The target is a type II toxin-antitoxin system RelE/ParE family toxin from Acidimicrobiales.

Target sequence: MPTRSVRLRERAAADIDRAVDFYLAEADTEVALRFVDAVARAVGQISRSPQSGSLQFSYELEIPGLRVRPLARFPYLVFYVVVDDVVDVWRILHTRRDIPSAIGDQIGT

Starting nanobody, numbered sequentially along its chain: QVQLVESGGALVQPGGSLRLSCAASGFTSKIVKMRWYRQAPGKEREWVAGMNLVVGGTSYEDSVKGRFTISRDDARNTVYLQMNSLKPEDTAVYYCNVLSDGDYWGQGTQVTVSS

Predicted structure:
């Protein structure tokens, strides 16, 4: 089963770091490690089935091809597009964030 | 048993470059993240750069983007911080941090940017 290459944009990598630090401070190391595992599983699923993510934000935000996939057991969403057989992960955002505002910073890259 | 050994801190002139190293040893569990933090005198410790070894990706604090680069030597389990275009405000003790089965910290290495 060939998997697609996955690239995390710097913002997405920073999103993970902020969430890890949040869970380290507000819960414990075990919860922080489970969060990283949930991200790894979501990225793995996207790599194997990149078209499986929801397009629910694509129309609203006017970003064709923007897909979203939730993390298992954590209130976070993985935002990505597929470009030339590469999965480009834009952000990993808490479900309670102002999604339009947070994503708007990515359009100008 | 677990050890983090930082090196490379020095006194350097503004505009200069340094490379910091953090050698990780004694880990029996998978290393998940490797990060650099710094603490200037009288200030809170702040995150500088990070690398996730499970999902991939690197990230940087805004004031160091384009000047600092985090990298890794898989064979030696060592993470580096290449620091270019150094400024006096980069003066700090730089700490290596590793997330594995716990959250581990090195002792720090002093970087001083001064004429």
């Amino acid at each position: 089963m060939p998997t697609r290459s996955v690239r995390l944009r710097e913002r997405a990598a920073a999103d993970i770091d902020r969430a890890v630090d949040f869970y380290l401070a507000e819960a414990d190391t075990e919860v922080a490690l489970r969060f990283v595992d949930a991200v790894a599983r979501a990225v793995g699923q996207i790599s194997r089935s990149p078209q499986s993510g929801s397009l629910q934000f694509s129309y609203e935000l006017e970003i064709p091809g923007l897909r979203v996939r939730p993390l298992a057991r954590f209130p976070y969403l993985v935002f990505y597009v597929v470009v030339d057989d590469v999965v480009d992960v834009w952000r990993i955002l808490h479900t309670r964030r102002d999604i339009p505002s947070a994503i708007g910073d990515q359009i100008g890259t | 048993q677990v050890q983090l050994v930082e090196s490379g801190g020095a006194l350097v002139q503004p505009g200069g470059s340094l490379r910091l190293s953090c050698a990780a040893s004694g880990f029996t569990s998978k290393i998940v993240k490797m990060r650099w933090y710094r603490q200037a005198p009288g200030k809170e410790r702040e995150w500088v750069a990070g690398m996730n070894l499970v999902v991939g990706g690197t990230s940087y604090e805004d004031s160091v983007k384009g000047r600092f680069t985090i990298s890794r030597d898989d064979a030696r389990n060592t993470v580096y911080l290449q620091m270019n275009s150094l400024k006096p405000e980069d003066t700090a003790v730089y700490y290596c941090n590793v997330l594995s089965d716990g959250d581990y910290w090195g002792q720090g290495t002093q970087v001083t940017v001064s004429s």

All structures and binding effects here are predicted by computation, not measured.

Is the V32I/G50H candidate worth pursuing for binding? No, it is predicted to bind far worse, so the starting design remains the parent, the best design so far. Binder V32 in CDR1 rests against target L33 and V36, while G50 in CDR2 grazes target D17. Both changes add bulk, which may crowd the interface, but the candidate has no reliable placement to check this against.

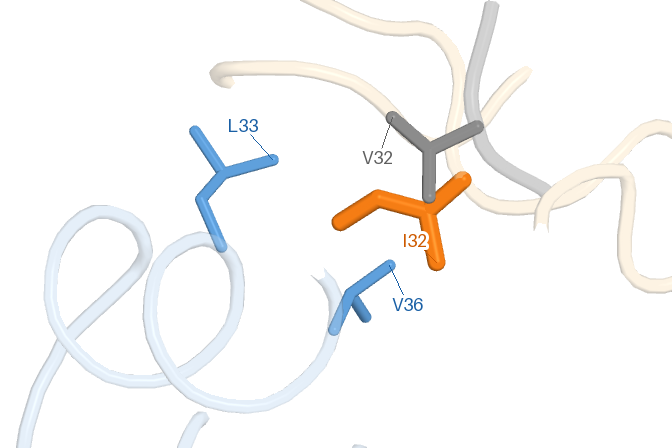
V32I near target L33 and V36, with the old side chain gray, the new one orange and target residues blue. Dashes in these pictures mark polar contacts in a single prediction; the text goes by what most predictions agree on, which may be fewer bonds.

How does L53V/V54T/V55I affect recognition of the target? Predicted recognition improves, and this candidate becomes the parent. In CDR2, I55 keeps valine's contacts with target V39 and A40 and also reaches L8, plausibly filling that hydrophobic patch better. T54 loosens its hold on target V36, and position 53 makes no lasting contact either way. Elsewhere, binder R35 gains a salt bridge to target D17, and binder N52 settles against target I16. The three changes share the credit.

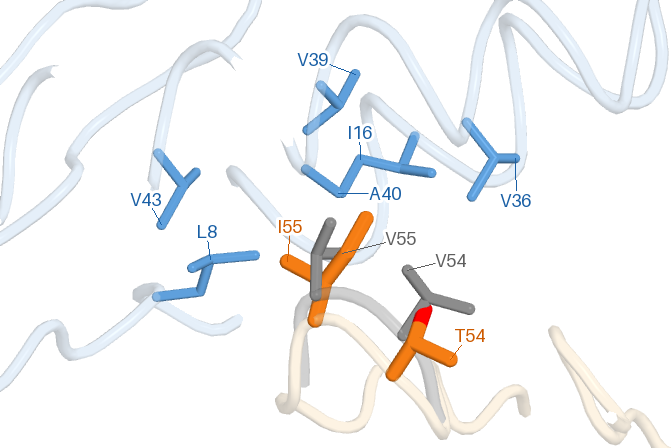
V55I and V54T with target L8, I16, V36, V39, A40 and V43.

With V32M/D103H, does the binder become less sticky toward the target? Yes, it is predicted to be much less sticky. Binder M32 keeps target V36 but loses L33, while H103 in CDR3 meets target L24 as the aspartate did. A long, flexible methionine may suit the hydrophobic surface less well than compact valine, though the histidine could also contribute.

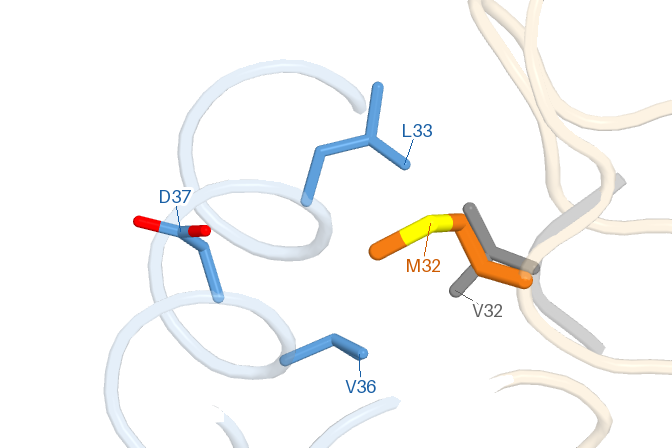
V32M beside target L33, V36 and D37.

Is S100I/G102N/D103Y worth pursuing? No, its computed binding is far worse. In the parent's CDR3, S100 and G102 only brush target L33 and T29, respectively, and D103 lies against target L24. Enlarging all three may distort the loop, but no dependable complex emerges to show how.

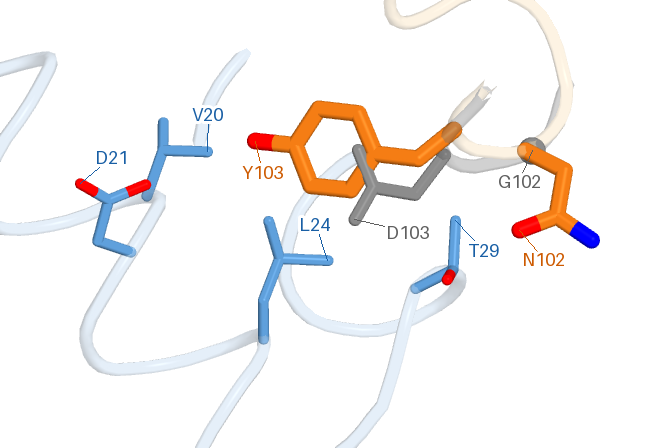
D103Y and G102N with target V20, D21, L24 and T29.

What does T58L/L99V do to recognition? Recognition is predicted to suffer badly. The parent's T58 in CDR2 skims target E10 and A13, and its L99 in CDR3 presses against target L33. A shorter valine might fall short of that hydrophobic partner, although the candidate's position on the target is too uncertain to tell.

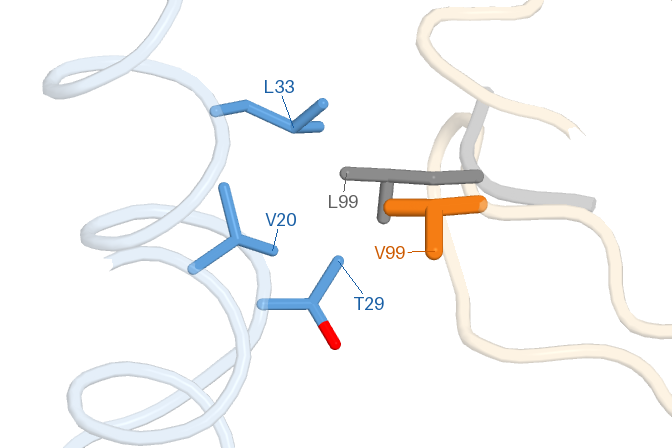
L99V near target V20, T29 and L33.

Does T58I/S100D/G102A make the binder less sticky? Yes, the prediction is weaker binding. All three binder positions keep their faint contacts: 58 with target E10 and A13, 100 with L33, and 102 with T29. However, binder R35 loses its salt bridge to target D17, so the cost may be indirect.

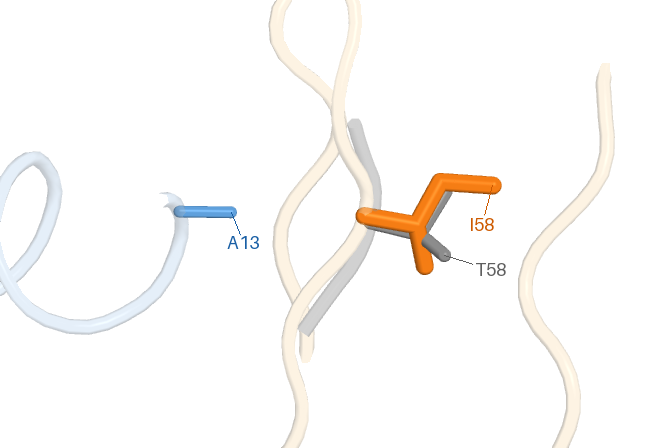
T58I beside target A13.

Does T58S/L99F merit further work for binding? No, it is expected to bind worse. Binder S58 stays as peripheral as threonine, while F99 spreads beyond target L33 to V20, L24, T29 and A32. Meanwhile, binder W47 and N52 lose their contacts with target D17 and I16, respectively. The ring may gain its extra surface by pushing the rest of the binder out of place.

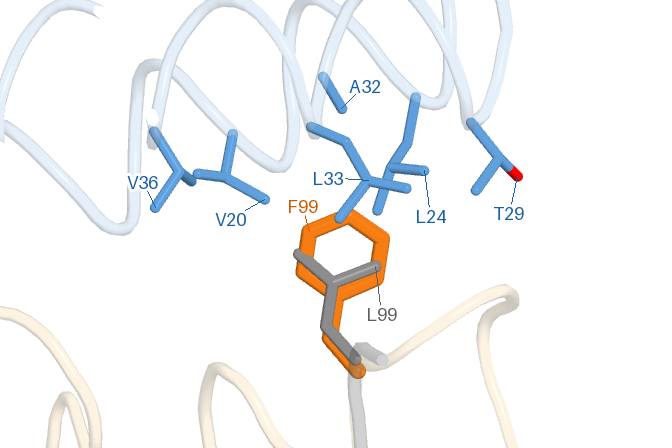
L99F among target V20, L24, T29, A32, L33 and V36.

How does N52K/I55T/G56R affect recognition? Modelled recognition drops sharply, with no trustworthy binding arrangement. In the parent, N52 meets target I16, I55 covers target L8, V39 and A40, and G56 grazes L8. Bringing two positive charges and a hydroxyl to such a nonpolar surface is probably unfavorable.

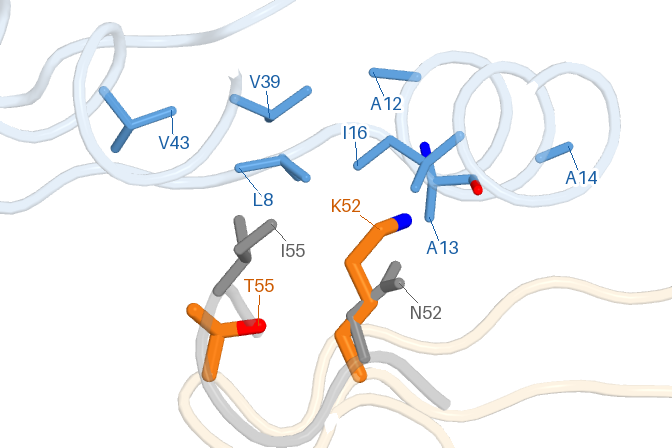
I55T and N52K, laid onto the parent's pose, with target L8, A12, A13, A14, I16, V39 and V43.

Is the binder less sticky with V32Y/S100G/D101T? Yes, much less in the prediction. Binder Y32 retains target L33 and V36 and adds D37, while positions 100 and 101 still only skim the target around L33. Binder W47 and N52 again lose target D17 and I16. As with F99, a large ring may shift the binder, though it is not tested alone.

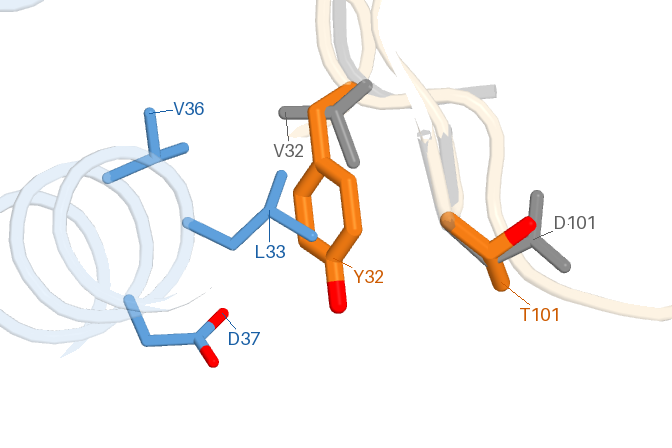
V32Y and D101T near target L33, V36 and D37.

Is K33I/D103N worth pursuing for binding? Yes, it is predicted to bind better, and it becomes the parent. Binder I33 in CDR1 gives up lysine's salt bridge to target D17 but stays against V20. N103 keeps target L24, and binder N52 eases away from target I16. Both changes remove a charge beside a hydrophobic target residue, which may lower the cost of shedding water, while binder R35 remains to pair with D17. Their separate contributions are unknown.

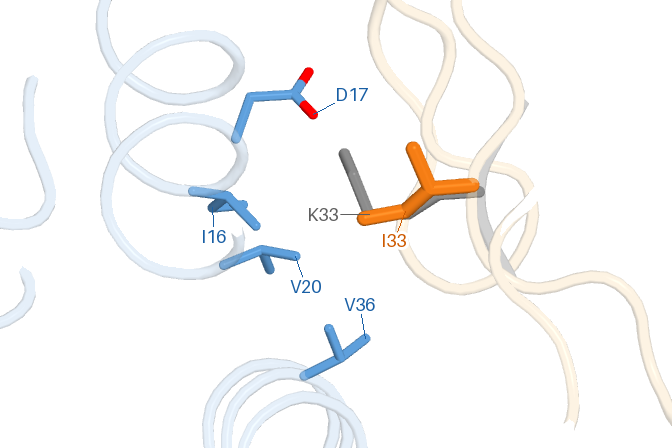
K33I with target I16, D17, V20 and V36.

What effect does T58Y/S59Y have on recognition? Predicted recognition is essentially the same, so the parent stays. In CDR2, Y58 only brushes target E10 and A13, as threonine does. Y59 keeps serine's contacts with target A13 and A14 and adds D17. This edge of the interface seems to have room for rings without rewarding them.

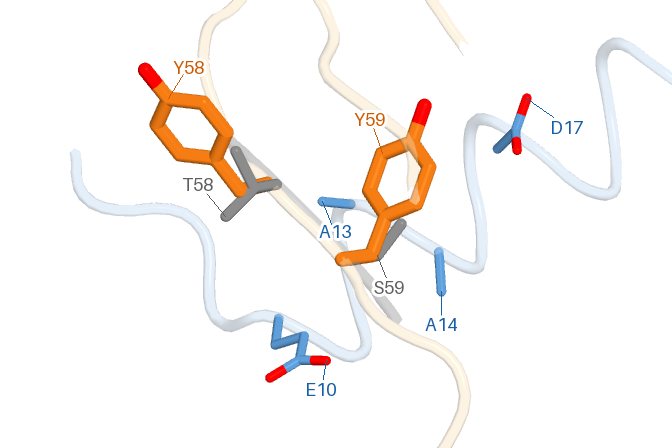
S59Y and T58Y beside target E10, A13, A14 and D17.

With T58S/L99I/S100K, does the binder lose stickiness? Yes, the computed loss is large. Binder I99 trades leucine's firm contact with target L33 for glancing ones with V20, L24, T29 and L33, and binder N103 loses target L24. S58 and K100 remain marginal. Since candidates with valine and phenylalanine at 99 also fare worse, leucine's particular shape may matter, though each carries other changes.

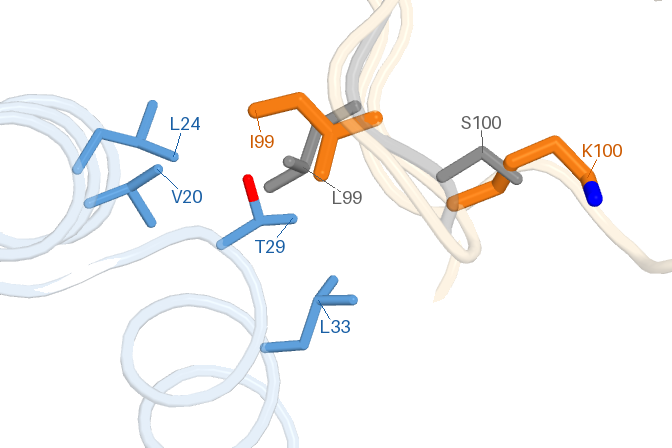
L99I and S100K with target V20, L24, T29 and L33.

Is R35M/G57S/S100A a promising candidate? No, it is predicted to bind far worse and cannot be placed reliably. The parent's R35 in CDR1 forms salt bridges with target D17 and D21, which neutral methionine cannot replace. That is the likeliest cause, because G57 and S100 make only slight contact with target A13 and L33, respectively.

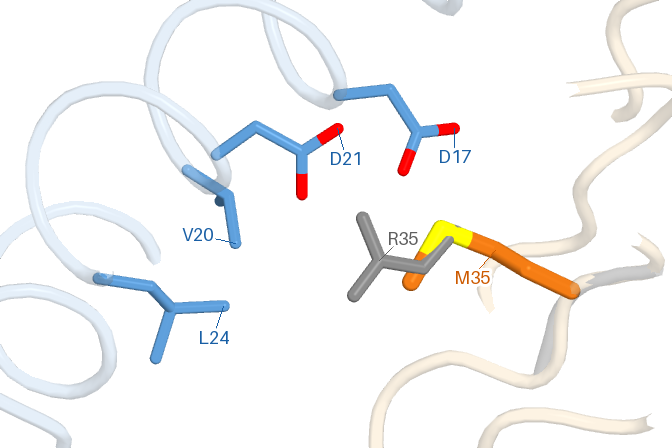
R35M, laid onto the parent's pose, with target D17, V20, D21 and L24.

How does I33V/N52F affect recognition? Recognition suffers in the prediction. Binder F52 lies against target A13, I16 and D17, where asparagine only grazes I16 and V36. But the shorter V33 loses target V20, merely brushing D17 and V36, and binder N103 loses target L24. These losses may outweigh anything the ring offers.

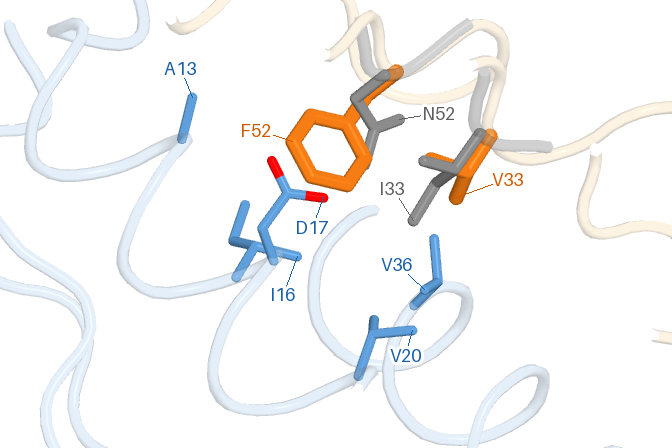
N52F and I33V among target A13, I16, D17, V20 and V36.

Does G102D/N103V leave the binder less sticky? No, it is predicted to be about equally sticky, and the changes are not kept. Binder D102 forms a hydrogen bond with target T29, which glycine only skims, and V103 preserves the contact with target L24. The new bond may do little more than replace one to water.

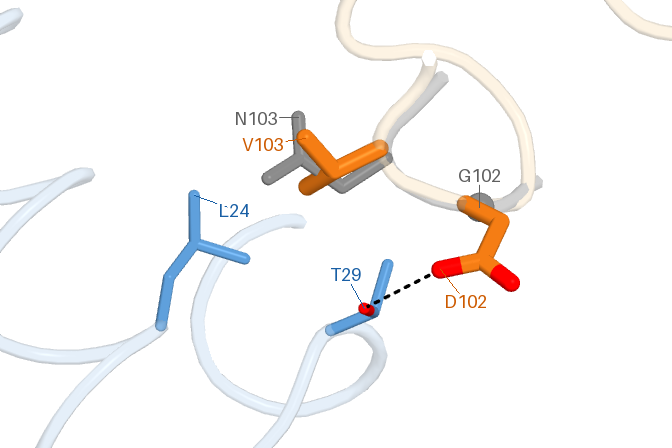
N103V and G102D beside target L24 and T29.

Is I55L/S100T/N103Y worth pursuing? No, modelled binding is far worse. The parent's I55 now spans target L8, V36, V39 and A40, whereas L55 holds only V39 and A40. Binder T100 lightly touches target T29 as well as L33, and Y103 keeps target L24. Isoleucine's branching may be what fits the patch, although the tyrosine, also present in an earlier poor candidate, could share the blame.

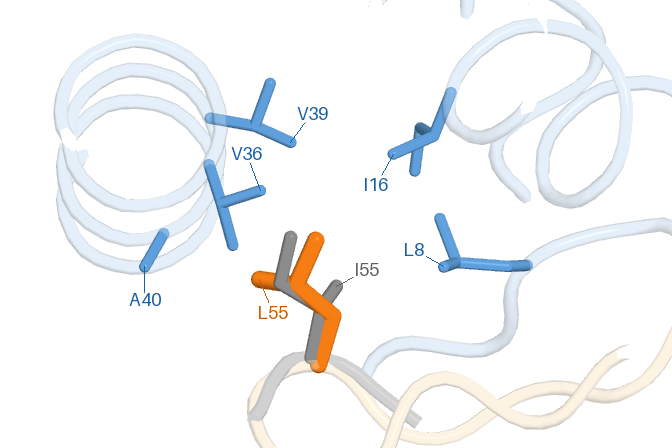
I55L with target L8, I16, V36, V39 and A40.

What does I33V/S59G/S100R do to recognition? Recognition is expected to weaken. Binder V33 again loses target V20, G59 has no side chain to press against target A13 and A14, and R100 only grazes target L33. In the framework, Y60 loses its backbone hydrogen bond to target E10. Binder W47 gains contact with target A14 and a hydrogen bond to D17, apparently too little to compensate.

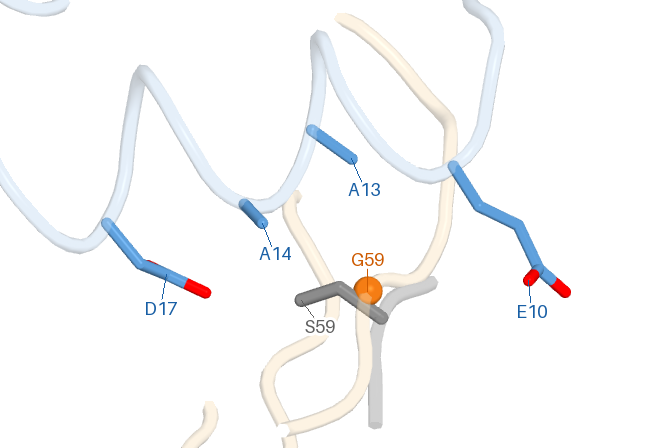
S59G near target E10, A13, A14 and D17.

With N52L/T54L, does the binder become less sticky? No, it is predicted to become stickier, and both changes are kept. Binder L52 nestles against target A13 and I16, plausibly suiting this nonpolar spot better than a loosely touching asparagine. L54 only brushes target V36, where threonine brushes V36 and A40. Binder R35 loses its salt bridge to target D21, gains a hydrogen bond to the D17 backbone and nears the like charge of target R18, which binder W47 now contacts. L52 looks the likelier contributor, but neither change is tested alone.

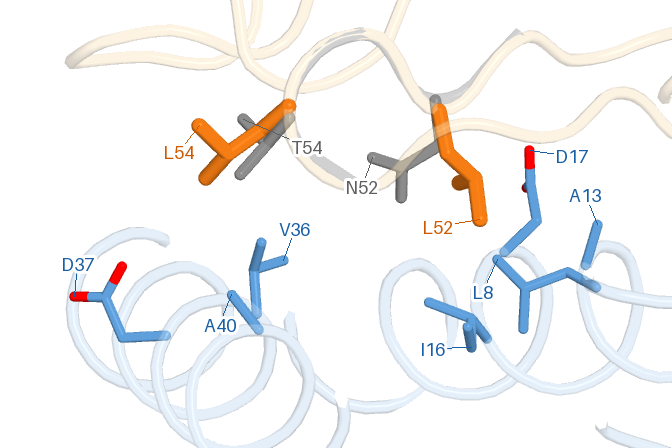
N52L and T54L with target L8, A13, I16, D17, V36, D37 and A40.

This candidate is the best overall. It differs from the start by K33I/N52L/L53V/V54L/V55I/D103N and is predicted to bind far better, with a confidently modelled interface.

Final sequence: QVQLVESGGALVQPGGSLRLSCAASGFTSKIVIMRWYRQAPGKEREWVAGMLVLIGGTSYEDSVKGRFTISRDDARNTVYLQMNSLKPEDTAVYYCNVLSDGNYWGQGTQVTVSS

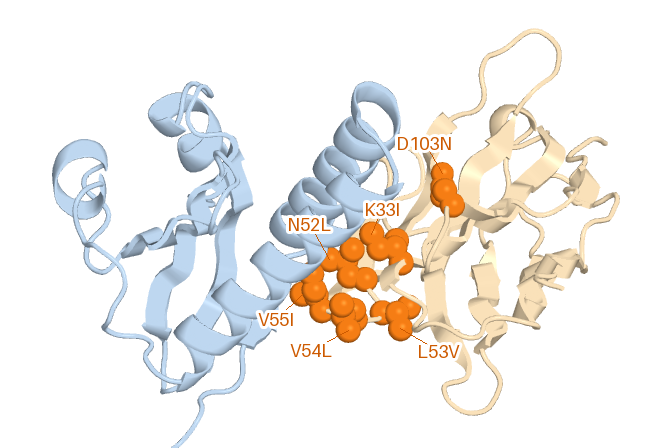
The final complex, with the target pale blue, the binder pale orange and side chains that differ from the start as orange spheres.

What does this target want from a binder? The predictions favor closely fitted aliphatic side chains on its largely helical face: binder V32 against target L33 and V36, I33 against V20, L52 against A13 and I16, I55 across L8, V36, V39 and A40, and L99 against L33. They also favor keeping polar partners for the target's acidic residues: binder R35 for D17, framework Y37 hydrogen-bonding to D21, and framework K65 and the Y60 backbone for E10. Binder W47 lies over target D17 and R18, position 59 seems to need a side chain against A13 and A14, and neutral asparagine or valine at 103 suits L24.

Because the changes come in groups, the cautions are inferences. The predictions disfavor enlarging binder V32, shortening I33, removing the charge of R35, replacing I55 or L99 even with an isomer, putting rings at 103 and bringing positive charge to the hydrophobic patch under CDR2. No candidate that alters S100 matches its parent, despite that residue's faint contact. Added contacts alone do not bring better predicted binding, especially when existing ones are lost.